Side-chain substitutions in a minibinder against NirD

The target was the nitrite reductase small subunit NirD from Nocardiopsis.

Target sequence: MTTTAPATTTHTWITACPTHHLHPEDPLAVLMPDHTQLVLVRTHTGHLHALDNIDPYTGAAVLARGIIGDHHGRPTLTSPLLKHTFDLNTGHSLTDPHTRLNTHPVRTRNHHIQIHTRPEQDTHTP

Starting minibinder sequence: LPDFFKEFKNPESDFSEEEKEEIKKELEEDFEYKVIFNNASEEEMKEYFEQEFELMLIIYKVRKKQ

The predicted pose of the binder on its target:
Amino acid sequence: MTTTAPATTTHTWITACPTHHLHPEDPLAVLMPDHTQLVLVRTHTGHLHALDNIDPYTGAAVLARGIIGDHHGRPTLTSPLLKHTFDLNTGHSLTDPHTRLNTHPVRTRNHHIQIHTRPEQDTHTP
Amino acid sequence: LPDFFKEFKNPESDFSEEEKEEIKKELEEDFEYKVIFNNASEEEMKEYFEQEFELMLIIYKVRKKQ
């Protein structure tokens, strides 16, 4: 039996949208080539974030319909269903730091926003 | 987690036909703008739209309770 990794799990950048398509504090949903659902965010300060769109507390892919906020200077995303809040930089839940959204590297290139297919490794422990 | 959706069975029952139509139009107006597809079939996009509509009904129901 051959061990097969999905073809879309390689480390590559995909082009999501033109930079002007993503407005501050107006999240977008992105269906990645491997069918992973991400939320793409620009904060009011202009910073870009890409995280899992599935709310781990409900299993619903709703985080792109959430509210961008600020918690003591940290940008946050709050789920529209049960109001759990996640740190946009790290993906950790503010009420349960062992619950975490994957984050993905994101960049601007040639006037487009690109998202990396491989999630970031969490190297910061609480 | 599965128990969350038990409370929201039949979310359509809490909305008039007029309210459901308004929510569906809101989704239709923004769907292609707010969702970025990569290699999705037309069937997959249609399934995602229907899931989004049901989720929007649930979100609005939660907002009414708050």
């Amino acid at each position: 039996m051959t061990t097969t990794a999905p073809a879309t799990t390689t480390h590559t950048w995909i082009t999501a949208c033109p930079t002007h398509h993503l407005h501050p504090e107006d999240p977008l949903a992105v269906l990645m080539p491997d069918h992973t659902q991400l939320v793409l965010v620009r904060t009011h300060t202009g910073h870009l974030h890409a995280l899992d769109n599935i709310d781990p507390y409900t299993g619903a892919a709703v985080l792109a319909r959430g509210i961008i906020g600020d918690h003591h200077g940290r940008p946050t995303l709050t789920s529209p269903l049960l109001k759990h809040t996640f740190d946009l930089n790290t993906g950790h839940s503010l009420t349960d730091p062992h619950t975490r959204l994957n984050t993905h590297p994101v960049r601007t290139r040639n006037h487009h926003i690109q998202i990396h297919t491989r999630p970031e490794q969490d190297t910061h422990t609480p | 987690l599965p128990d969350f959706f038990k409370e929201f069975k039949n979310p359509e029952s809490d909305f008039s036909e007029e309210e459901k139509e308004e929510i569906k139009k809101e989704l239709e107006e923004d769907f292609e703008y707010k969702v970025i597809f990569n290699n999705a079939s037309e069937e997959e996009m249609k399934e995602y739209f229907e899931q989004e509509f049901e989720l929007m009904l649930i979100i609005y129901k939660v907002r009414k309770k708050q």

All structures and binding outcomes described here were computed predictions, not measurements.

The first candidate combined F5L and M56L. Binder Phe5, in a loop, had rested on target Thr58, and Met56, in the second helix, on target Arg65. The pair's predicted effect was to improve binding. Both leucines kept those contacts, and Leu5 also reached target Gly59. A branched side chain may have fitted that loop more closely, though neither substitution was tested alone. This candidate became the parent, the design on which further substitutions were made.

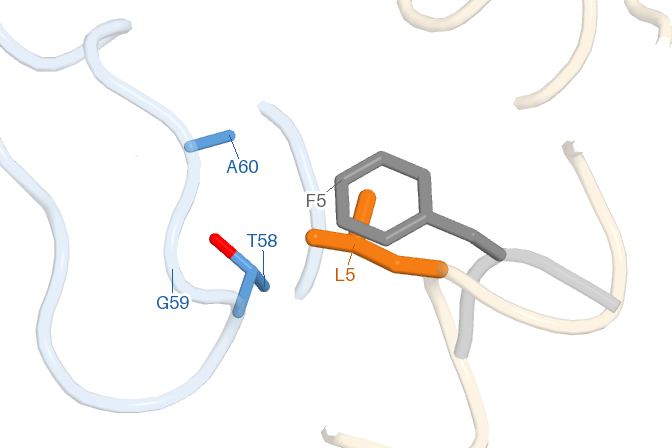
F5L beside target Thr58, Gly59 and Ala60, with the old side chain gray, the new one orange and target residues blue. Only one of the repeated predictions is pictured each time, with dashes for its possible hydrogen bonds; only those that persist from model to model count as bonds in the text.

K34I replaced a binder lysine that formed a salt bridge with target Asp26 and hydrogen bonds with the backbone of target Pro27 and Ala29. The model indicated severely impaired binding. Ile34 merely lay against Ala29, the binder shifted, and its Tyr33 lost hydrogen bonds to target His21. The lysine's charge and reach had probably helped hold the binder in register. The parent was retained.

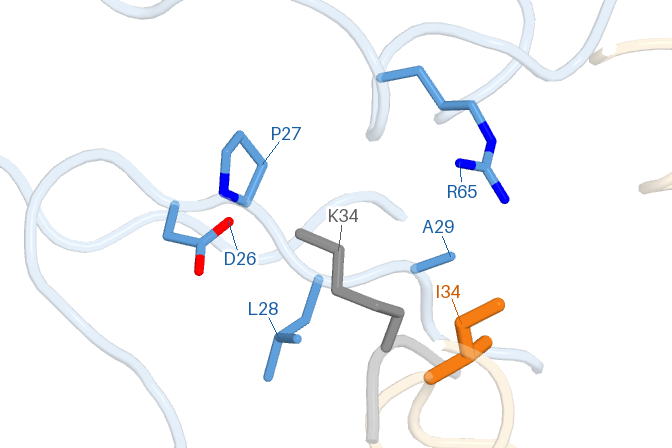
K34I with target Asp26, Pro27, Leu28 and Ala29.

N38Q lengthened a binder loop residue that hydrogen-bonded to the backbone of target Leu31 and touched target Pro33. With this substitution, predicted binding appeared unaffected. Gln38 kept the main-chain bond to Leu31 and the Pro33 contact, reached target Ile14 and Met32, and moved its side-chain bond to the backbone of target Thr15. The wider contact brought no evident advantage, and the substitution was not kept.

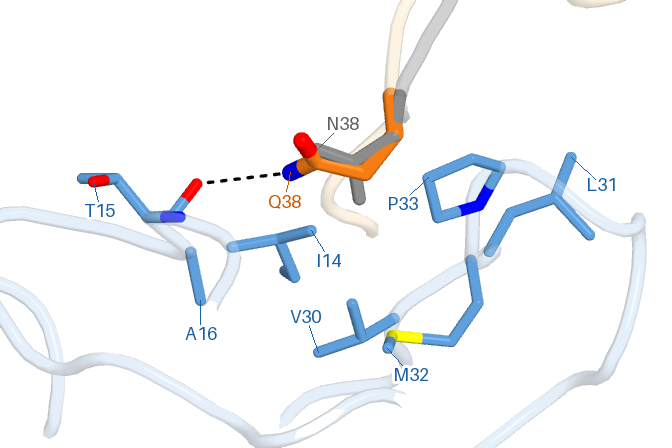
N38Q with target Ile14, Thr15, Leu31, Met32 and Pro33.

The next candidate paired N38D, at the same asparagine, with L55Q, at a binder leucine lying against target Ala61 and Val62. Together they were predicted to reduce binding. Asp38 made no stable contact, and Gln55 touched only Val62. Aspartate cannot donate a side-chain hydrogen bond to a backbone carbonyl, and glutamine is a poor match for a nonpolar patch, so either could have been responsible. Both were dropped.

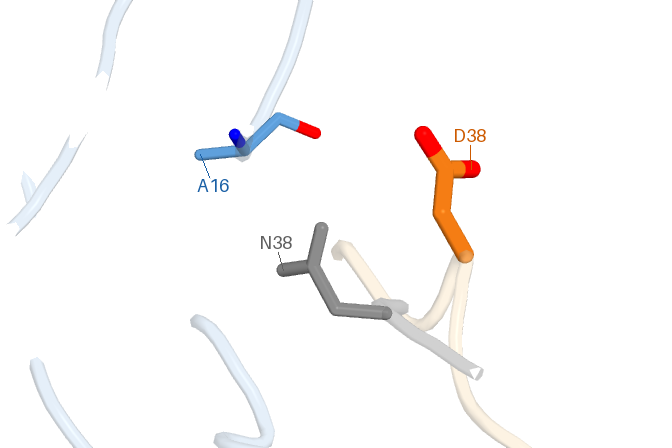
N38D near target Ala16, with the old binder superimposed on the new pose.

E52Q removed the charge from a binder glutamate in the second helix that formed a salt bridge with target Arg65. The model returned improved binding. Gln52 hydrogen-bonded to the backbone of target Ala61, while binder Asp30 took over the pairing with Arg65, and binder Tyr33 loosened its hold on target His21. The neutral amide had apparently added a backbone bond without leaving the arginine unpaired. This candidate became the parent.

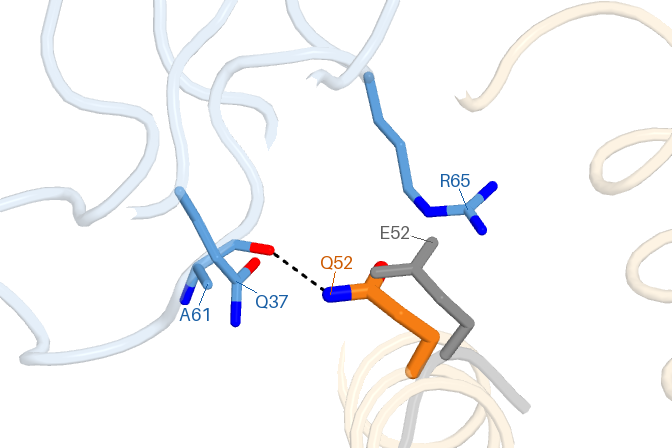
E52Q with target Gln37, Ala61 and Arg65.

F31M and L55F followed. Binder Phe31 had no lasting target contact, whereas Leu55 now covered target Ala60, Ala61 and Val62. In their presence, modelled binding appeared enhanced. Met31 stayed clear of the target, Phe55 covered the same patch, and binder Gln52 gained a hydrogen bond to target Arg65. A broad ring plausibly covered these small nonpolar residues more fully, although a contribution from Met31 could not be excluded. Both substitutions entered the parent.

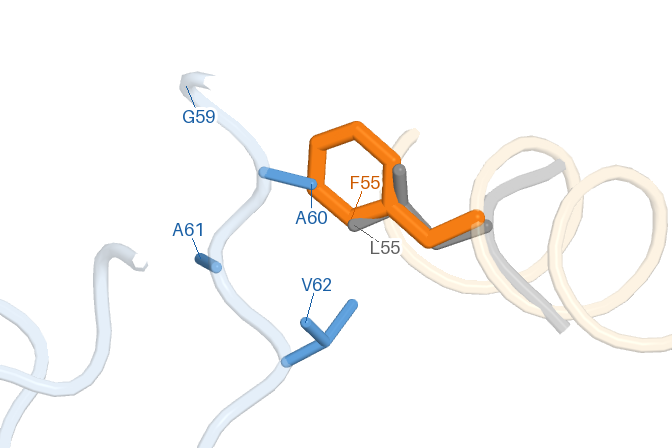
L55F with target Gly59, Ala60, Ala61 and Val62.

Another candidate carried F37W and E44L. Binder Phe37 lay on target Leu31, and Glu44 both touched and hydrogen-bonded to target His35. Their predicted effect on binding was essentially nil. Trp37 and Leu44 kept the same partners, without the bond to His35. Binder Asn38 lost its bond to Leu31, while Asn39 gained one to the backbone of target Thr15. Gains and losses may have balanced, and the parent stood.

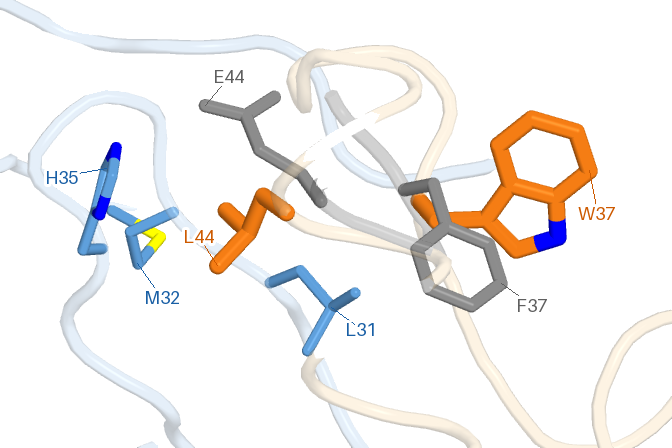
F37W and E44L with target Leu31, Met32 and His35.

N39G and F53Y changed binder residues that had no persistent contact with the target. The calculation showed unaltered binding. Neither Gly39 nor Tyr53 engaged the target, which probably explained the indifference, and neither was adopted.

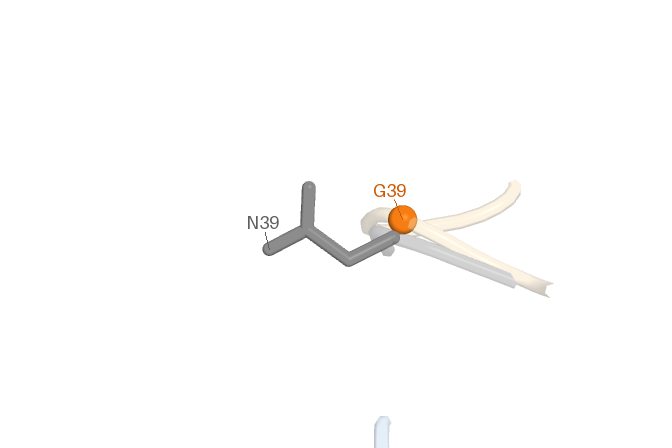
N39G, with no target residue close enough to be drawn.

N38I was then combined with Y60K. In the parent, binder Asn38 bonded to the backbone of target Leu31 and touched Pro33, while binder Tyr60 made no stable contact. With both substitutions, predicted binding appeared greatly diminished. The binder moved, neither new residue held the target, and binder Ile59 lost target Val62. Loss of the asparagine's side-chain bond may have contributed, but this pair could not establish the cause. The parent was unchanged.

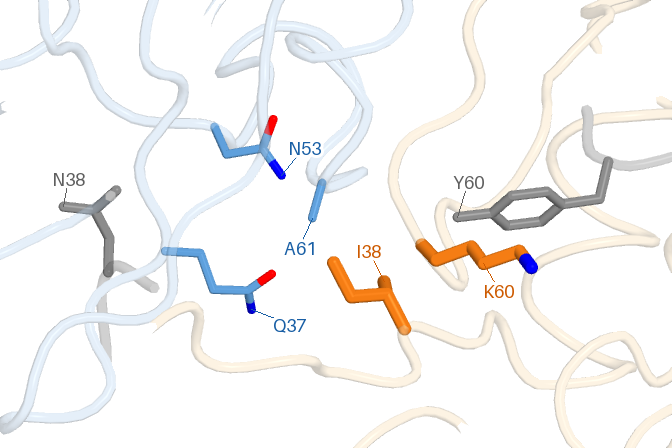
N38I and Y60K, with target Gln37, Asn53 and Ala61 drawn and the old binder superimposed on the new pose.

The following candidate joined N38I to N39G, replacing the asparagine on target Leu31 and Pro33 along with its noncontacting neighbour. The computed effect on binding was negligible. Ile38 settled against target Ile14, Ala16, Val30 and Pro33 and made a main-chain bond to Leu31. Nonpolar contact could apparently stand in for the amide's bond here, perhaps helped by a more flexible loop. The pair was not kept.

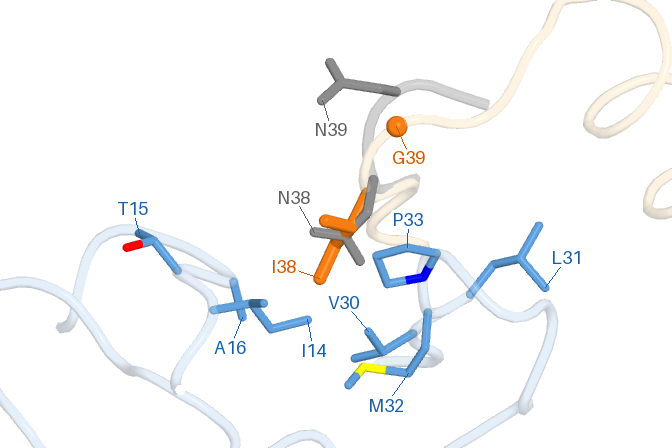
N38I, made together with N39G, among target Ile14, Ala16, Val30, Leu31 and Pro33.

N39G was also tried alone, removing a binder side chain with no regular target partner. The model again gave unaltered binding. Gly39 made no contact either, suggesting that the asparagine was dispensable, and the parent remained.

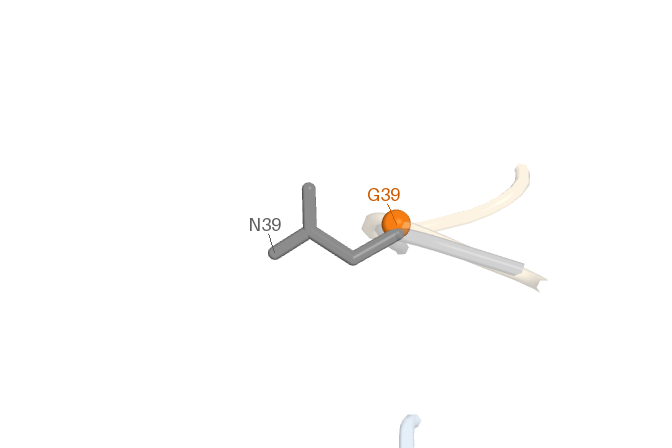
N39G alone, with no target residue near enough to be shown.

Y33N was paired with N38I. Binder Tyr33 by now only grazed target Leu28, while Asn38 held target Leu31 and Pro33. Predicted binding appeared unaffected by the pair. Asn33 brushed target His21 and Leu28, and Ile38 lay against target Ile14, Val30 and Pro33 with a main-chain bond to Leu31. Isoleucine was thus accommodated without a neighbouring glycine, but the candidate was not adopted.

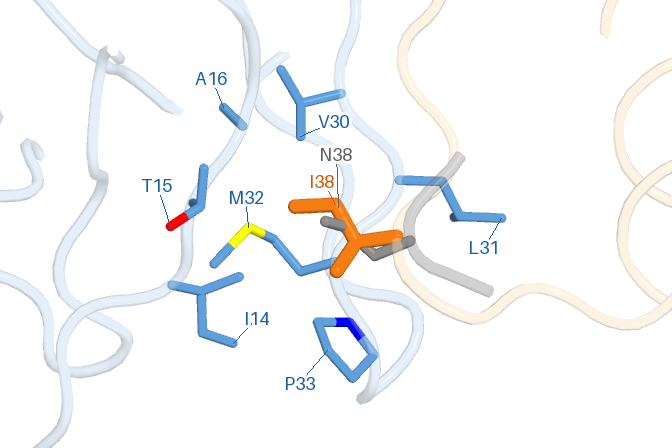
N38I, made together with Y33N, among target Ile14, Val30, Leu31 and Pro33.

Y33V alone replaced the binder tyrosine that skimmed target Leu28. It was predicted to do essentially nothing to binding. Val33 bonded to target His21 through its backbone, an interaction that needs no particular side chain. The ring seemed to contribute little, and the parent stayed.

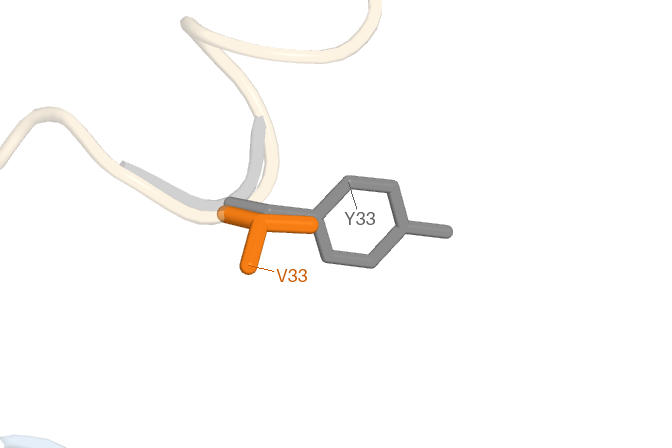
Y33V, with no target residue within drawing range.

Y33N and Y60K together removed binder tyrosines that lay, respectively, at the edge of target Leu28 and out of stable contact. Modelled binding was unaltered. Asn33 made glancing contact with target His21 and Leu28, and Lys60 made none that lasted. Neither was kept, but the result argued against Y60K as the sole cause of the earlier loss.

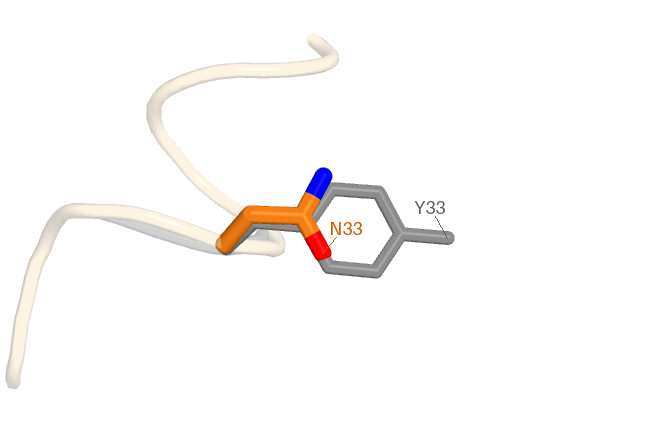
Y33N, made together with Y60K, with no target residue close enough to appear.

N38I was next combined with A40E. Binder Asn38 held target Leu31 and Pro33, and Ala40 lightly touched the same leucine. With these substitutions, predicted binding appeared sharply diminished. The model could not place the binder reliably, so no new contacts could be read or blame assigned. The candidate was discarded.

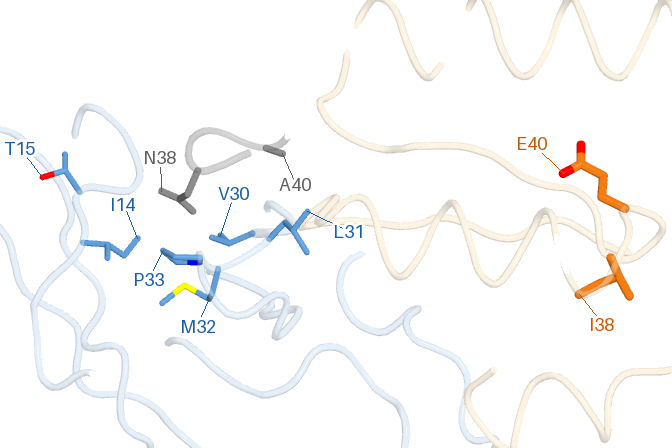
N38I and A40E superimposed on the parent's pose, near target Ile14, Val30, Leu31 and Pro33.

N38I on its own removed the binder amide that bonded to the backbone of target Leu31 beside Pro33. Its predicted effect was to reduce binding greatly, again with no reliable placement. Isoleucine here could therefore cause a large loss unaided, yet had been tolerated alongside N39G or Y33N. The contacts did not explain that difference; at most they suggested a fragile fit without the amide. Asn38 was retained.

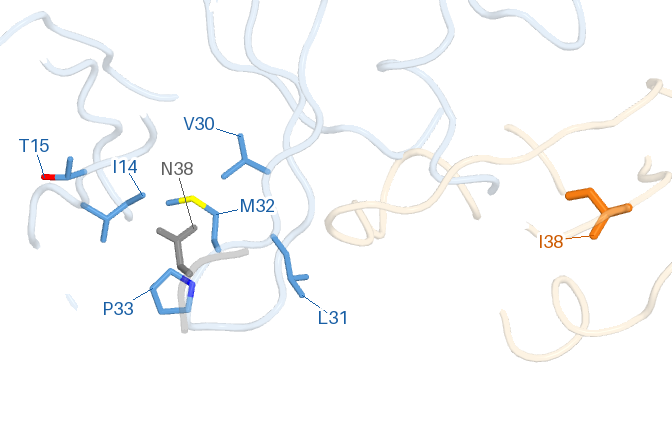
N38I alone superimposed on the parent's pose, near target Ile14, Val30, Leu31 and Pro33.

F4H and Q52R came together. Binder Phe4 lay across target Thr58, Leu81 and Leu82, and Gln52 hydrogen-bonded to target Arg65 and the backbone of Ala61. The model reported strongly impaired binding. His4 kept only Leu82, and Arg52 merely skirted target Asn53, Ala61 and Arg65, although binder Glu26 gained a salt bridge to Arg65. A more polar ring on the leucines and a positive charge beside the arginine were both plausible causes. Neither was carried forward.

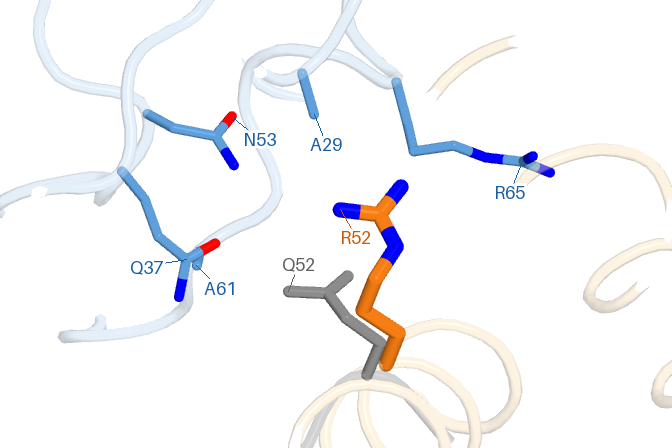
Q52R with target Asn53, Ala61 and Arg65.

K34M and F55V replaced the binder lysine paired with target Asp26 and backbone-bonded to Ala29, and the ring covering target Ala60, Ala61 and Val62. In their presence, computed binding appeared much diminished. Met34 only touched Ala29, Val55 reached only Val62, and binder Val35 took over target Ala16 and Cys17 from Ile36, suggesting that the strand had slipped. This echoed K34I, though the smaller residue at 55 may have added to the loss. The parent was retained.

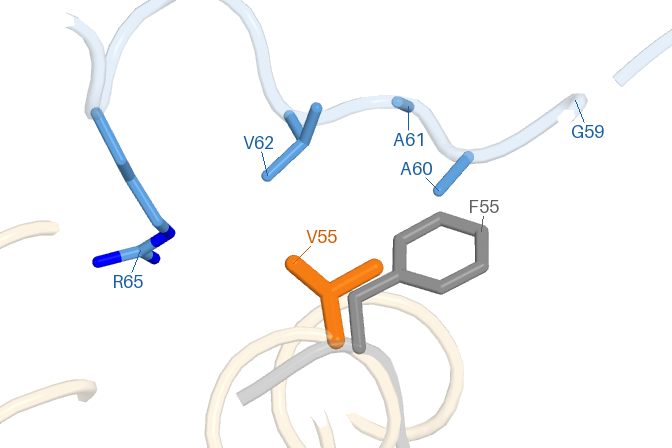
F55V with target Gly59, Ala60, Ala61 and Val62.

The best design overall thus carried F5L, F31M, E52Q, L55F and M56L. It was predicted to bind far better than the starting design, with a confidently modelled interface.

Final sequence: LPDFLKEFKNPESDFSEEEKEEIKKELEEDMEYKVIFNNASEEEMKEYFEQQFEFLLIIYKVRKKQ

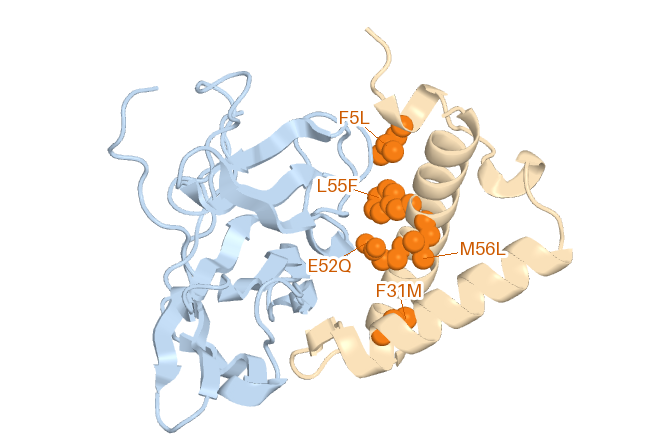
The final complex, with the target pale blue, the binder pale orange and side chains that differ from the start as orange spheres.

The predictions favored a binder that laid a short strand along target Ala29 to Leu31. Binder Ile36 supplied backbone bonds and nonpolar contact with target Ala16, Cys17, Leu28 and Val30, flanked by Val35 and an aromatic residue at 37. Lysine at binder 34, paired with target Asp26, appeared to anchor this strand. An amide, asparagine or glutamine, was the safest choice at binder 38.

On the adjoining surface, the predictions favored neutral glutamine at binder 52, with binder Asp30 balancing target Arg65. The best design also placed phenylalanine at 55 over target Ala60 to Val62, leucines at 5 and 56, and the nonpolar Phe4 and Ile59 against the target loop around Leu81. Binder positions 33, 39, 53 and 60 tolerated the changes tried. The clearest things to avoid were a nonpolar replacement for Lys34 and the erratic isoleucine at 38. Aspartate at 38, histidine at 4, arginine at 52 and a small or polar residue at 55 were also disfavored, though only in paired substitutions.